The target is a DUF3016 domain-containing protein from Inhella.

Target sequence: MNRSIQFALAAALSAVALQGHAAADAKVRVQFAGDLANYADLGEYADDRDDNVAALRAVFEGLGARLPAGYSLDVSVVDVNLAGELEWVRSASRRLRVMRDVGWPMIEMRYTLKSGDRVLREGQERVSDMGYLMSRPMAADFQRLAYEERMLQGWLKGLLASR

Starting antibody Fv: VH: QVQLVQSGAEVKKPGSSVKVSCKASGYSFTDNDYHWVRQAPGQGLEWMGWINTSIDWTQYNEKFKGRVTITADKSTSTAYMELSSLRSEDTAVYYCARGLTAFDYWGQGTTVTVSS VL: DIQMTQSPSSLSASVGDRVTITCKASQNIYNSLAWYQQKPGKAPKSLISSASSLQSGVPSRFSGSGSGTDFTLTISSLQPEDFATYFCQQTKRLPDTFGQGTKVEIK

Modelled complex:
Amino acid sequence: MNRSIQFALAAALSAVALQGHAAADAKVRVQFAGDLANYADLGEYADDRDDNVAALRAVFEGLGARLPAGYSLDVSVVDVNLAGELEWVRSASRRLRVMRDVGWPMIEMRYTLKSGDRVLREGQERVSDMGYLMSRPMAADFQRLAYEERMLQGWLKGLLASR
Amino acid sequence: QVQLVQSGAEVKKPGSSVKVSCKASGYSFTDNDYHWVRQAPGQGLEWMGWINTSIDWTQYNEKFKGRVTITADKSTSTAYMELSSLRSEDTAVYYCARGLTAFDYWGQGTTVTVSS
Amino acid sequence: DIQMTQSPSSLSASVGDRVTITCKASQNIYNSLAWYQQKPGKAPKSLISSASSLQSGVPSRFSGSGSGTDFTLTISSLQPEDFATYFCQQTKRLPDTFGQGTKVEIK
């Protein structure tokens, strides 16, 4: 049996369509800069890249629950390398995203953390999780973009830590 | 409705410290920022620093960094500002304030007089 | 630090006059500006947030305008209770900074 770990986001996809009420005052606002085809790994085809952006947007917006009241986070994503790599899987007769030790997730982004109008911190970071396979995501181990979500939650926790 | 009640007036000697309290009531403040602002007699307003009581994040005006410490006690809904190494120029009314885009809630002010 | 320069430092006006107070930031603060009214012996009271948003309970004769570096507080028809000192505050970057104030005296 060929080893192929494909993580599907079947349960999470239904929630993405319900985010239409996110207004200009949303706690986390994210945009994806430039041509998505030039990102390191966001998917092979335009439809896949659009789907992955939508799912990743939902992951970023979900970070809002971790912000203090009145705080907001603006994010401009400039590059993405999704966890795993696209590989031809003979048994599936198609390309699938396979999780391997060297396929760790990476997101390069500019961010601005605010309290009301007040800018508290801003910068550009290349966020990654090289050990992503050593600790599985807790709930819903197979939810879409679970590795990216855990990585970003860890990043945000570090950003909010006292300095 | 939100109320911020500060501790009473204090008279201090140069070189000593003062700790002013600000007790919040009305509704939960666990996720809100507290700011401290002072006003010397006949002068304008000067921001001293803040605390977010949810994550204990503090920042201070560099003018006061090293002399000011801002803390909070969530169990009593009280924020504190301590100013050390007092000098006569520190004579002022000290306010606590709360708000995101403007300070909508202010304490009544605490007069601190520093005299030899 | 962002410096806030307020003018005039004082003015005298009659009831019913239109009063204009200006505030200039040393760098772009977009719309991150608040206006306060302070009467002697009292804590400041917020009037305007985000340059132009009128706070709850503030009379409609007060208005704020501007963006970037130049901001204006206007009182369209001065009332006796408007005798006070007015301050602007930038809320864009820490440390927050205030204008030095404008004292409005009723003739």

All structures and binding changes here are computed predictions, not measurements.

The first mutant carries L:S32N in CDR-L1 and L:T91V in CDR-L3 (H: and L: mark the antibody's heavy and light chains, each numbered sequentially; target residues have no prefix). L:S32 rests against D117, while L:T91 only grazes D117 and R118. Judged against the starting design, the pair confers improved predicted binding, and this becomes the working design. L:V91 now presses on R118 and L:L94 gains a backbone hydrogen bond with V119, though L:N32 hardly reaches D117 and H:D33 loses a hydrogen bond to S115. Replacing threonine's hydroxyl with a methyl may suit the hydrocarbon stem of R118.

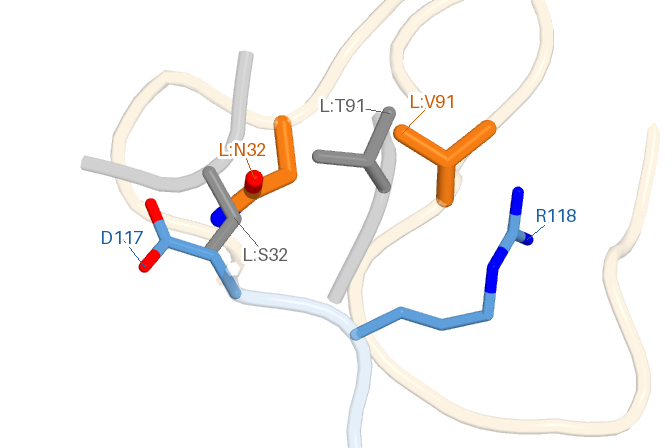
L:T91V and L:S32N beside D117 and R118, with old side chains gray, new ones orange and target residues blue. Each close-up shows one of several predicted models, with close polar atoms joined by dashes; a bond that most other predictions lack is treated as absent in the text.

Next come H:N52Q and L:K92A. In CDR-H2, H:N52 lies against P68 and Y71 and hydrogen-bonds to the latter; L:K92 bonds to the backbones of D117 and V119. Note that these mutations are expected to weaken the complex greatly. No reliable binding geometry emerges, so any explanation is tentative, but glutamine may be too long for the space asparagine fills.

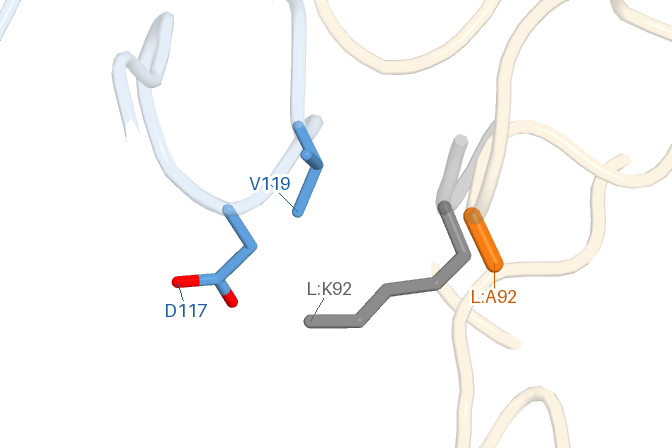
L:K92A with D117 and V119.

Now consider H:W57V with L:D96Y. H:W57, in CDR-H2, spreads across Y71, L113, L120, R121, L160 and A161, and L:D96, in CDR-L3, forms a salt bridge with R118. The predicted effect on binding is strongly negative. The antibody cannot be placed with confidence, plausibly because valine covers little of this largely hydrophobic patch and tyrosine cannot balance the arginine's charge.

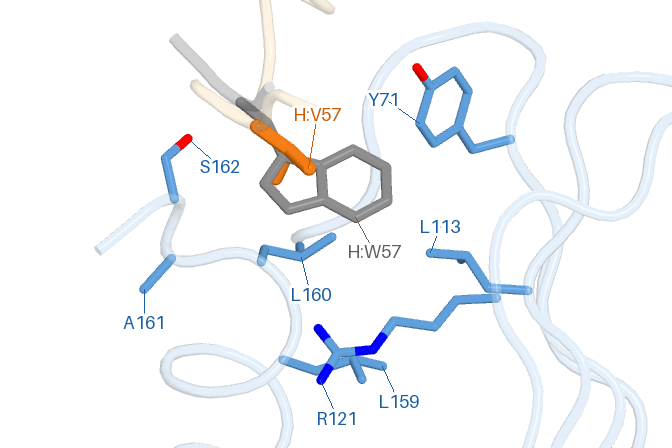
H:W57V amid Y71, L113, R121, L160 and A161.

H:N52L and L:L94W alter both the asparagine at P68 and Y71 and a CDR-L3 leucine that touches R118 and L120 while pairing backbones with V119. Predicted affinity worsens sharply, and the new contacts are uncertain. Leucine cannot reproduce the hydrogen bond to Y71, and tryptophan may crowd the target strand.

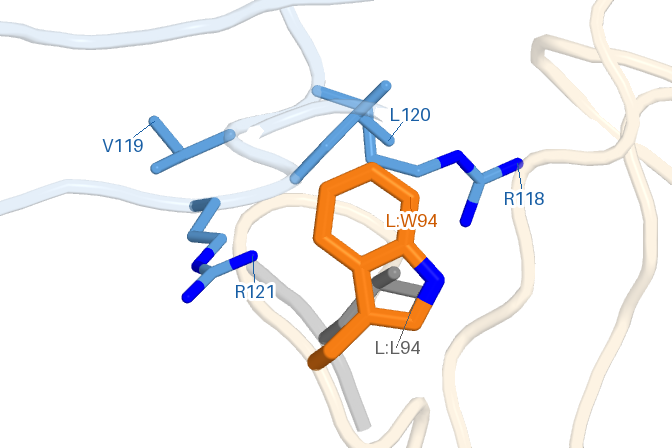
L:L94W along R118, V119, L120 and R121.

At the same two sites, facing Y71 and the strand around V119, another mutant introduces H:N52G and L:L94Y. The binding outlook is likely very negative. With no dependable structure, we can only suggest that glycine gives up useful packing or that an aromatic ring fits poorly at L:94.

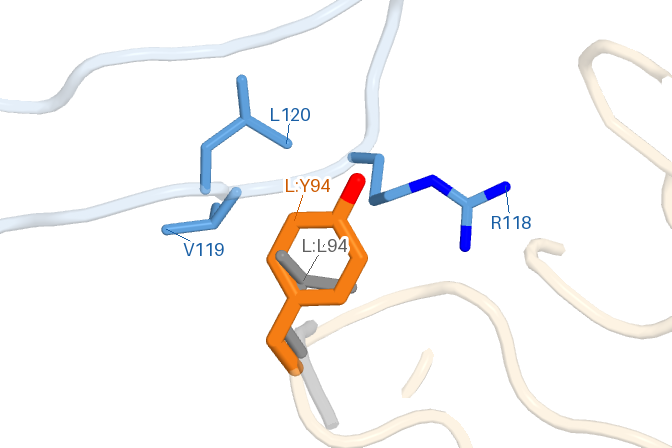
L:L94Y next to R118, V119 and L120.

H:D33V and H:Q59M each make a polar side chain nonpolar. H:D33, in CDR-H1, hydrogen-bonds to Y71, and H:Q59, in CDR-H2, to the backbone of L120. Owing to these mutations, the modelled complex weakens severely. Its arrangement is unresolved, but the loss of either hydrogen bond could contribute.

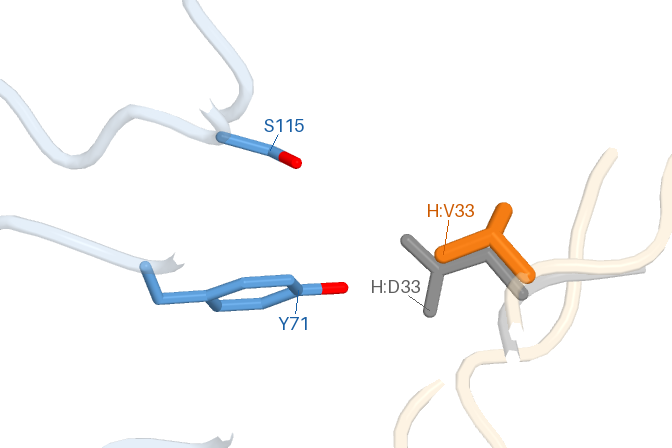
H:D33V near Y71 and S115.

Take H:N52M together with L:N32K. The heavy-chain asparagine engages P68 and Y71, whereas the light-chain one just brushes D117. Judged against the working design, the pair confers greatly diminished predicted binding. Lysine might attract D117, but no trustworthy complex forms to show it. Every replacement of H:N52 has fared badly, which suggests a preference for a short polar amide, although each came with a second mutation.

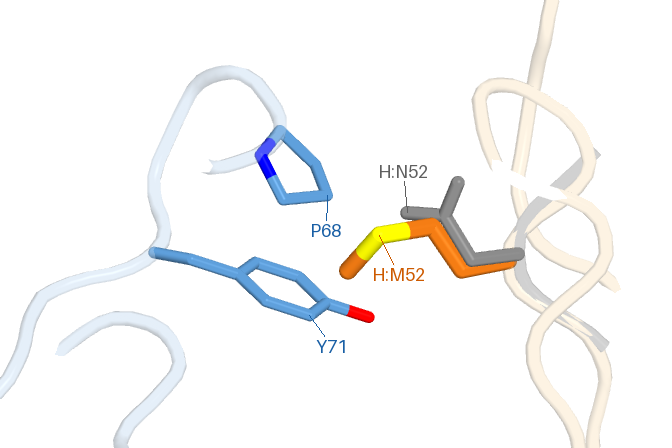
H:N52M beside P68 and Y71.

The working design, still carrying only L:S32N and L:T91V, now receives H:W50I and H:L100D. H:W50, in CDR-H2, leans on Y71 and L120, and the backbone of H:L100, in CDR-H3, hydrogen-bonds to R118. This pair is expected to strengthen the complex greatly, and both mutations are kept.

H:I50 scarcely meets L120, and H:D100 retains the backbone bond. H:D33 regains its bond to S115, while H:W57 leaves Y71, L113 and A161 and bonds to the backbone of L159. An acid near R118 may be electrostatically helpful, though it forms no salt bridge, and a smaller H:50 may let its neighbours resettle. The contacts alone do not explain so large a gain.

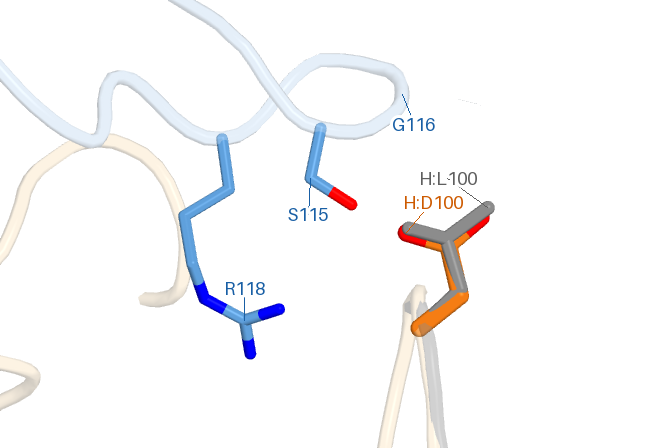
H:L100D with S115, G116 and R118.

H:D33K and L:D96L each replace an aspartate. H:D33 now hydrogen-bonds to both Y71 and S115, and L:D96 still pairs with the charge of R118. The computed effect on binding is heavily negative, with no well-defined docking. Removing two acids and adding a lysine probably suits the surface around R118 poorly, besides disturbing those specific bonds.

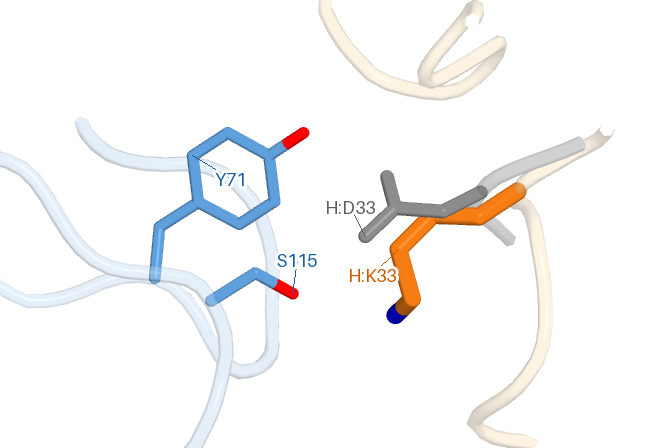
H:D33K next to Y71 and S115.

Turn to H:S54F and L:R93E. H:S54, in CDR-H2, skims P68, while L:R93, in CDR-L3, lies over V119 and forms a salt bridge with E122. Expected affinity falls steeply. The geometry is too uncertain to inspect, but the charge reversal would set glutamate against glutamate, and phenylalanine may lack room near P68.

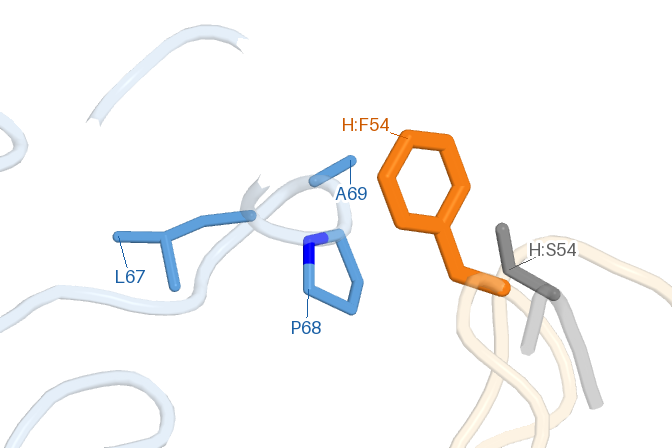
H:S54F by target residues L67, P68 and A69.

H:D56W and H:W57L change adjacent CDR-H2 residues. The backbone of H:D56 bonds to S162; H:W57 contacts L120, R121 and L160 and bonds to the L159 backbone. The outlook for binding is likely far poorer, and no convincing placement is found. Added bulk at H:56 could distort the loop, or leucine could be an inadequate substitute for a flat ring.

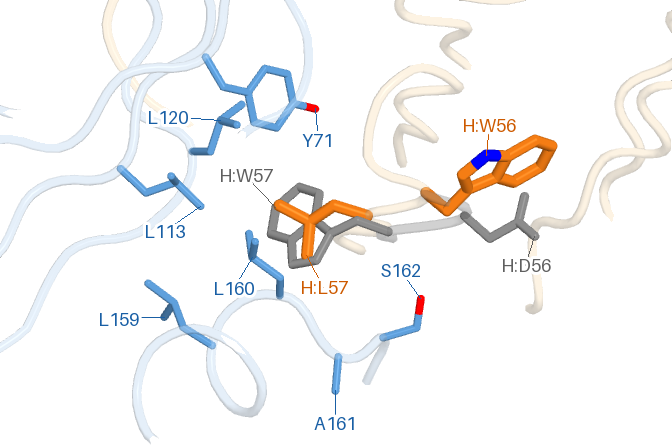
H:D56W and H:W57L among Y71, L113, L120, L159, L160 and S162.

Another mutant combines H:W57F with H:Q59L. The tryptophan again starts against L120, R121 and L160, while H:Q59 makes only glancing contact with L120 and R121. Owing to this pair, the predicted complex strengthens, and both mutations join the working design. H:F57 settles against Y71, L113, L160 and A161, and H:L59 covers L120, R121 and R163. The two seem to share the surface, with leucine taking over ground that the smaller ring leaves free.

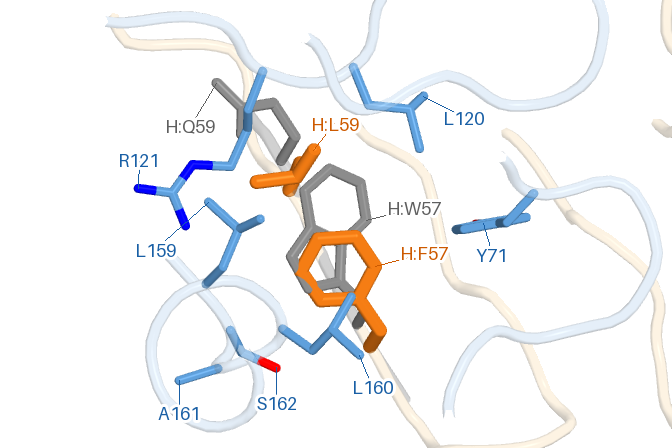
H:W57F and H:Q59L with Y71, L120, R121, L160 and A161.

H:H35N and L:L94V both shorten side chains that touch R118. H:H35 reaches it from CDR-H1, and L:L94 also engages L120 and the V119 backbone. Judged against the working design, they confer diminished predicted binding and are dropped. H:N35 hydrogen-bonds to R118, and L:V94 keeps V119 and L120. However, neither L:V94 nor L:V91 packs against R118 now, and H:D100 loses its bond to it. The new hydrogen bond apparently cannot make up for a looser enclosure of the arginine.

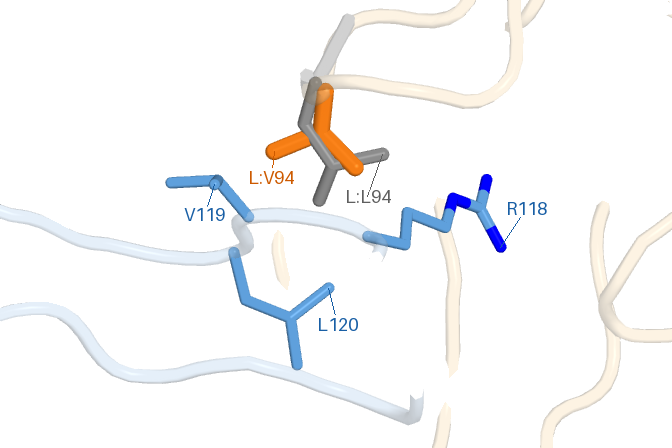
L:L94V beside R118, V119 and L120.

H:F57L and L:L94W replace the ring lying on Y71, L113, L160 and A161 and the leucine lying on R118 and L120. Note that they are expected to weaken the complex substantially. The partners take up no reliable orientation. Both mutations appeared in earlier unfavourable pairs, consistent with a need for a ring at H:57 or for limited bulk at L:94, though neither is tested alone.

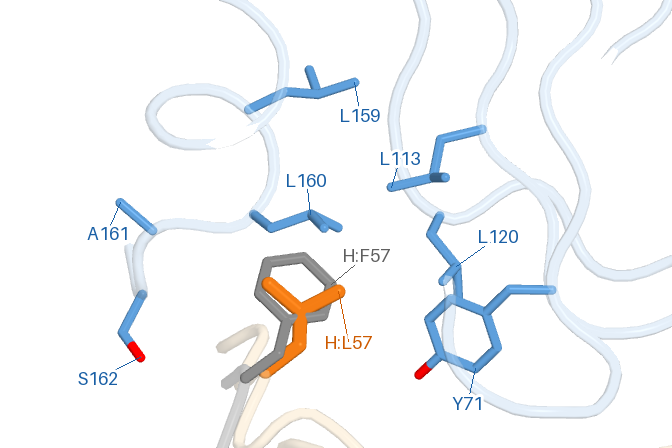
H:F57L amid Y71, L113, L120, L160 and A161.

The best design overall carries H:W50I, H:W57F, H:Q59L, H:L100D, L:S32N and L:T91V. It has a confidently modelled interface and is predicted to bind far better than the starting antibody.

Final sequence: VH: QVQLVQSGAEVKKPGSSVKVSCKASGYSFTDNDYHWVRQAPGQGLEWMGIINTSIDFTLYNEKFKGRVTITADKSTSTAYMELSSLRSEDTAVYYCARGDTAFDYWGQGTTVTVSS VL: DIQMTQSPSSLSASVGDRVTITCKASQNIYNNLAWYQQKPGKAPKSLISSASSLQSGVPSRFSGSGSGTDFTLTISSLQPEDFATYFCQQVKRLPDTFGQGTKVEIK

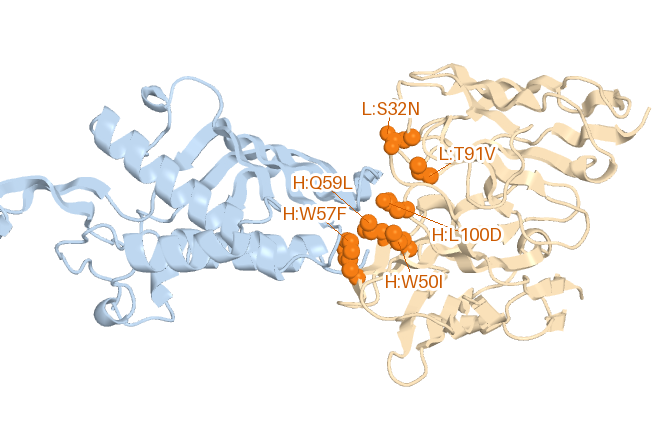
The whole final complex, with the target pale blue, the binder pale orange and side chains that differ from the start as orange spheres.

For this target, the predictions favor a binder that encloses R118 and follows its strand. That means an acid at L:96 for the salt bridge, packing from H:H35, L:V91 and L:L94, and a backbone bond from H:D100. The backbones of L:92 and L:94 pair with V119, and a positive side chain at L:93 meets E122.

On the neighbouring patch, they favor an aromatic H:57 over Y71, L113 and L160, an aliphatic H:59 over L120, and the short polar H:D33 and H:N52 around Y71. Isoleucine at H:50 and aspartate at H:100 are favored as a pair.

Because every mutation came with a partner, these individual preferences remain inferences. The predictions argue against removing the acids at H:33 and L:96, reversing the charge at L:93, replacing H:N52, losing the ring at H:57, putting an aromatic at L:94, or loosening the packing around R118.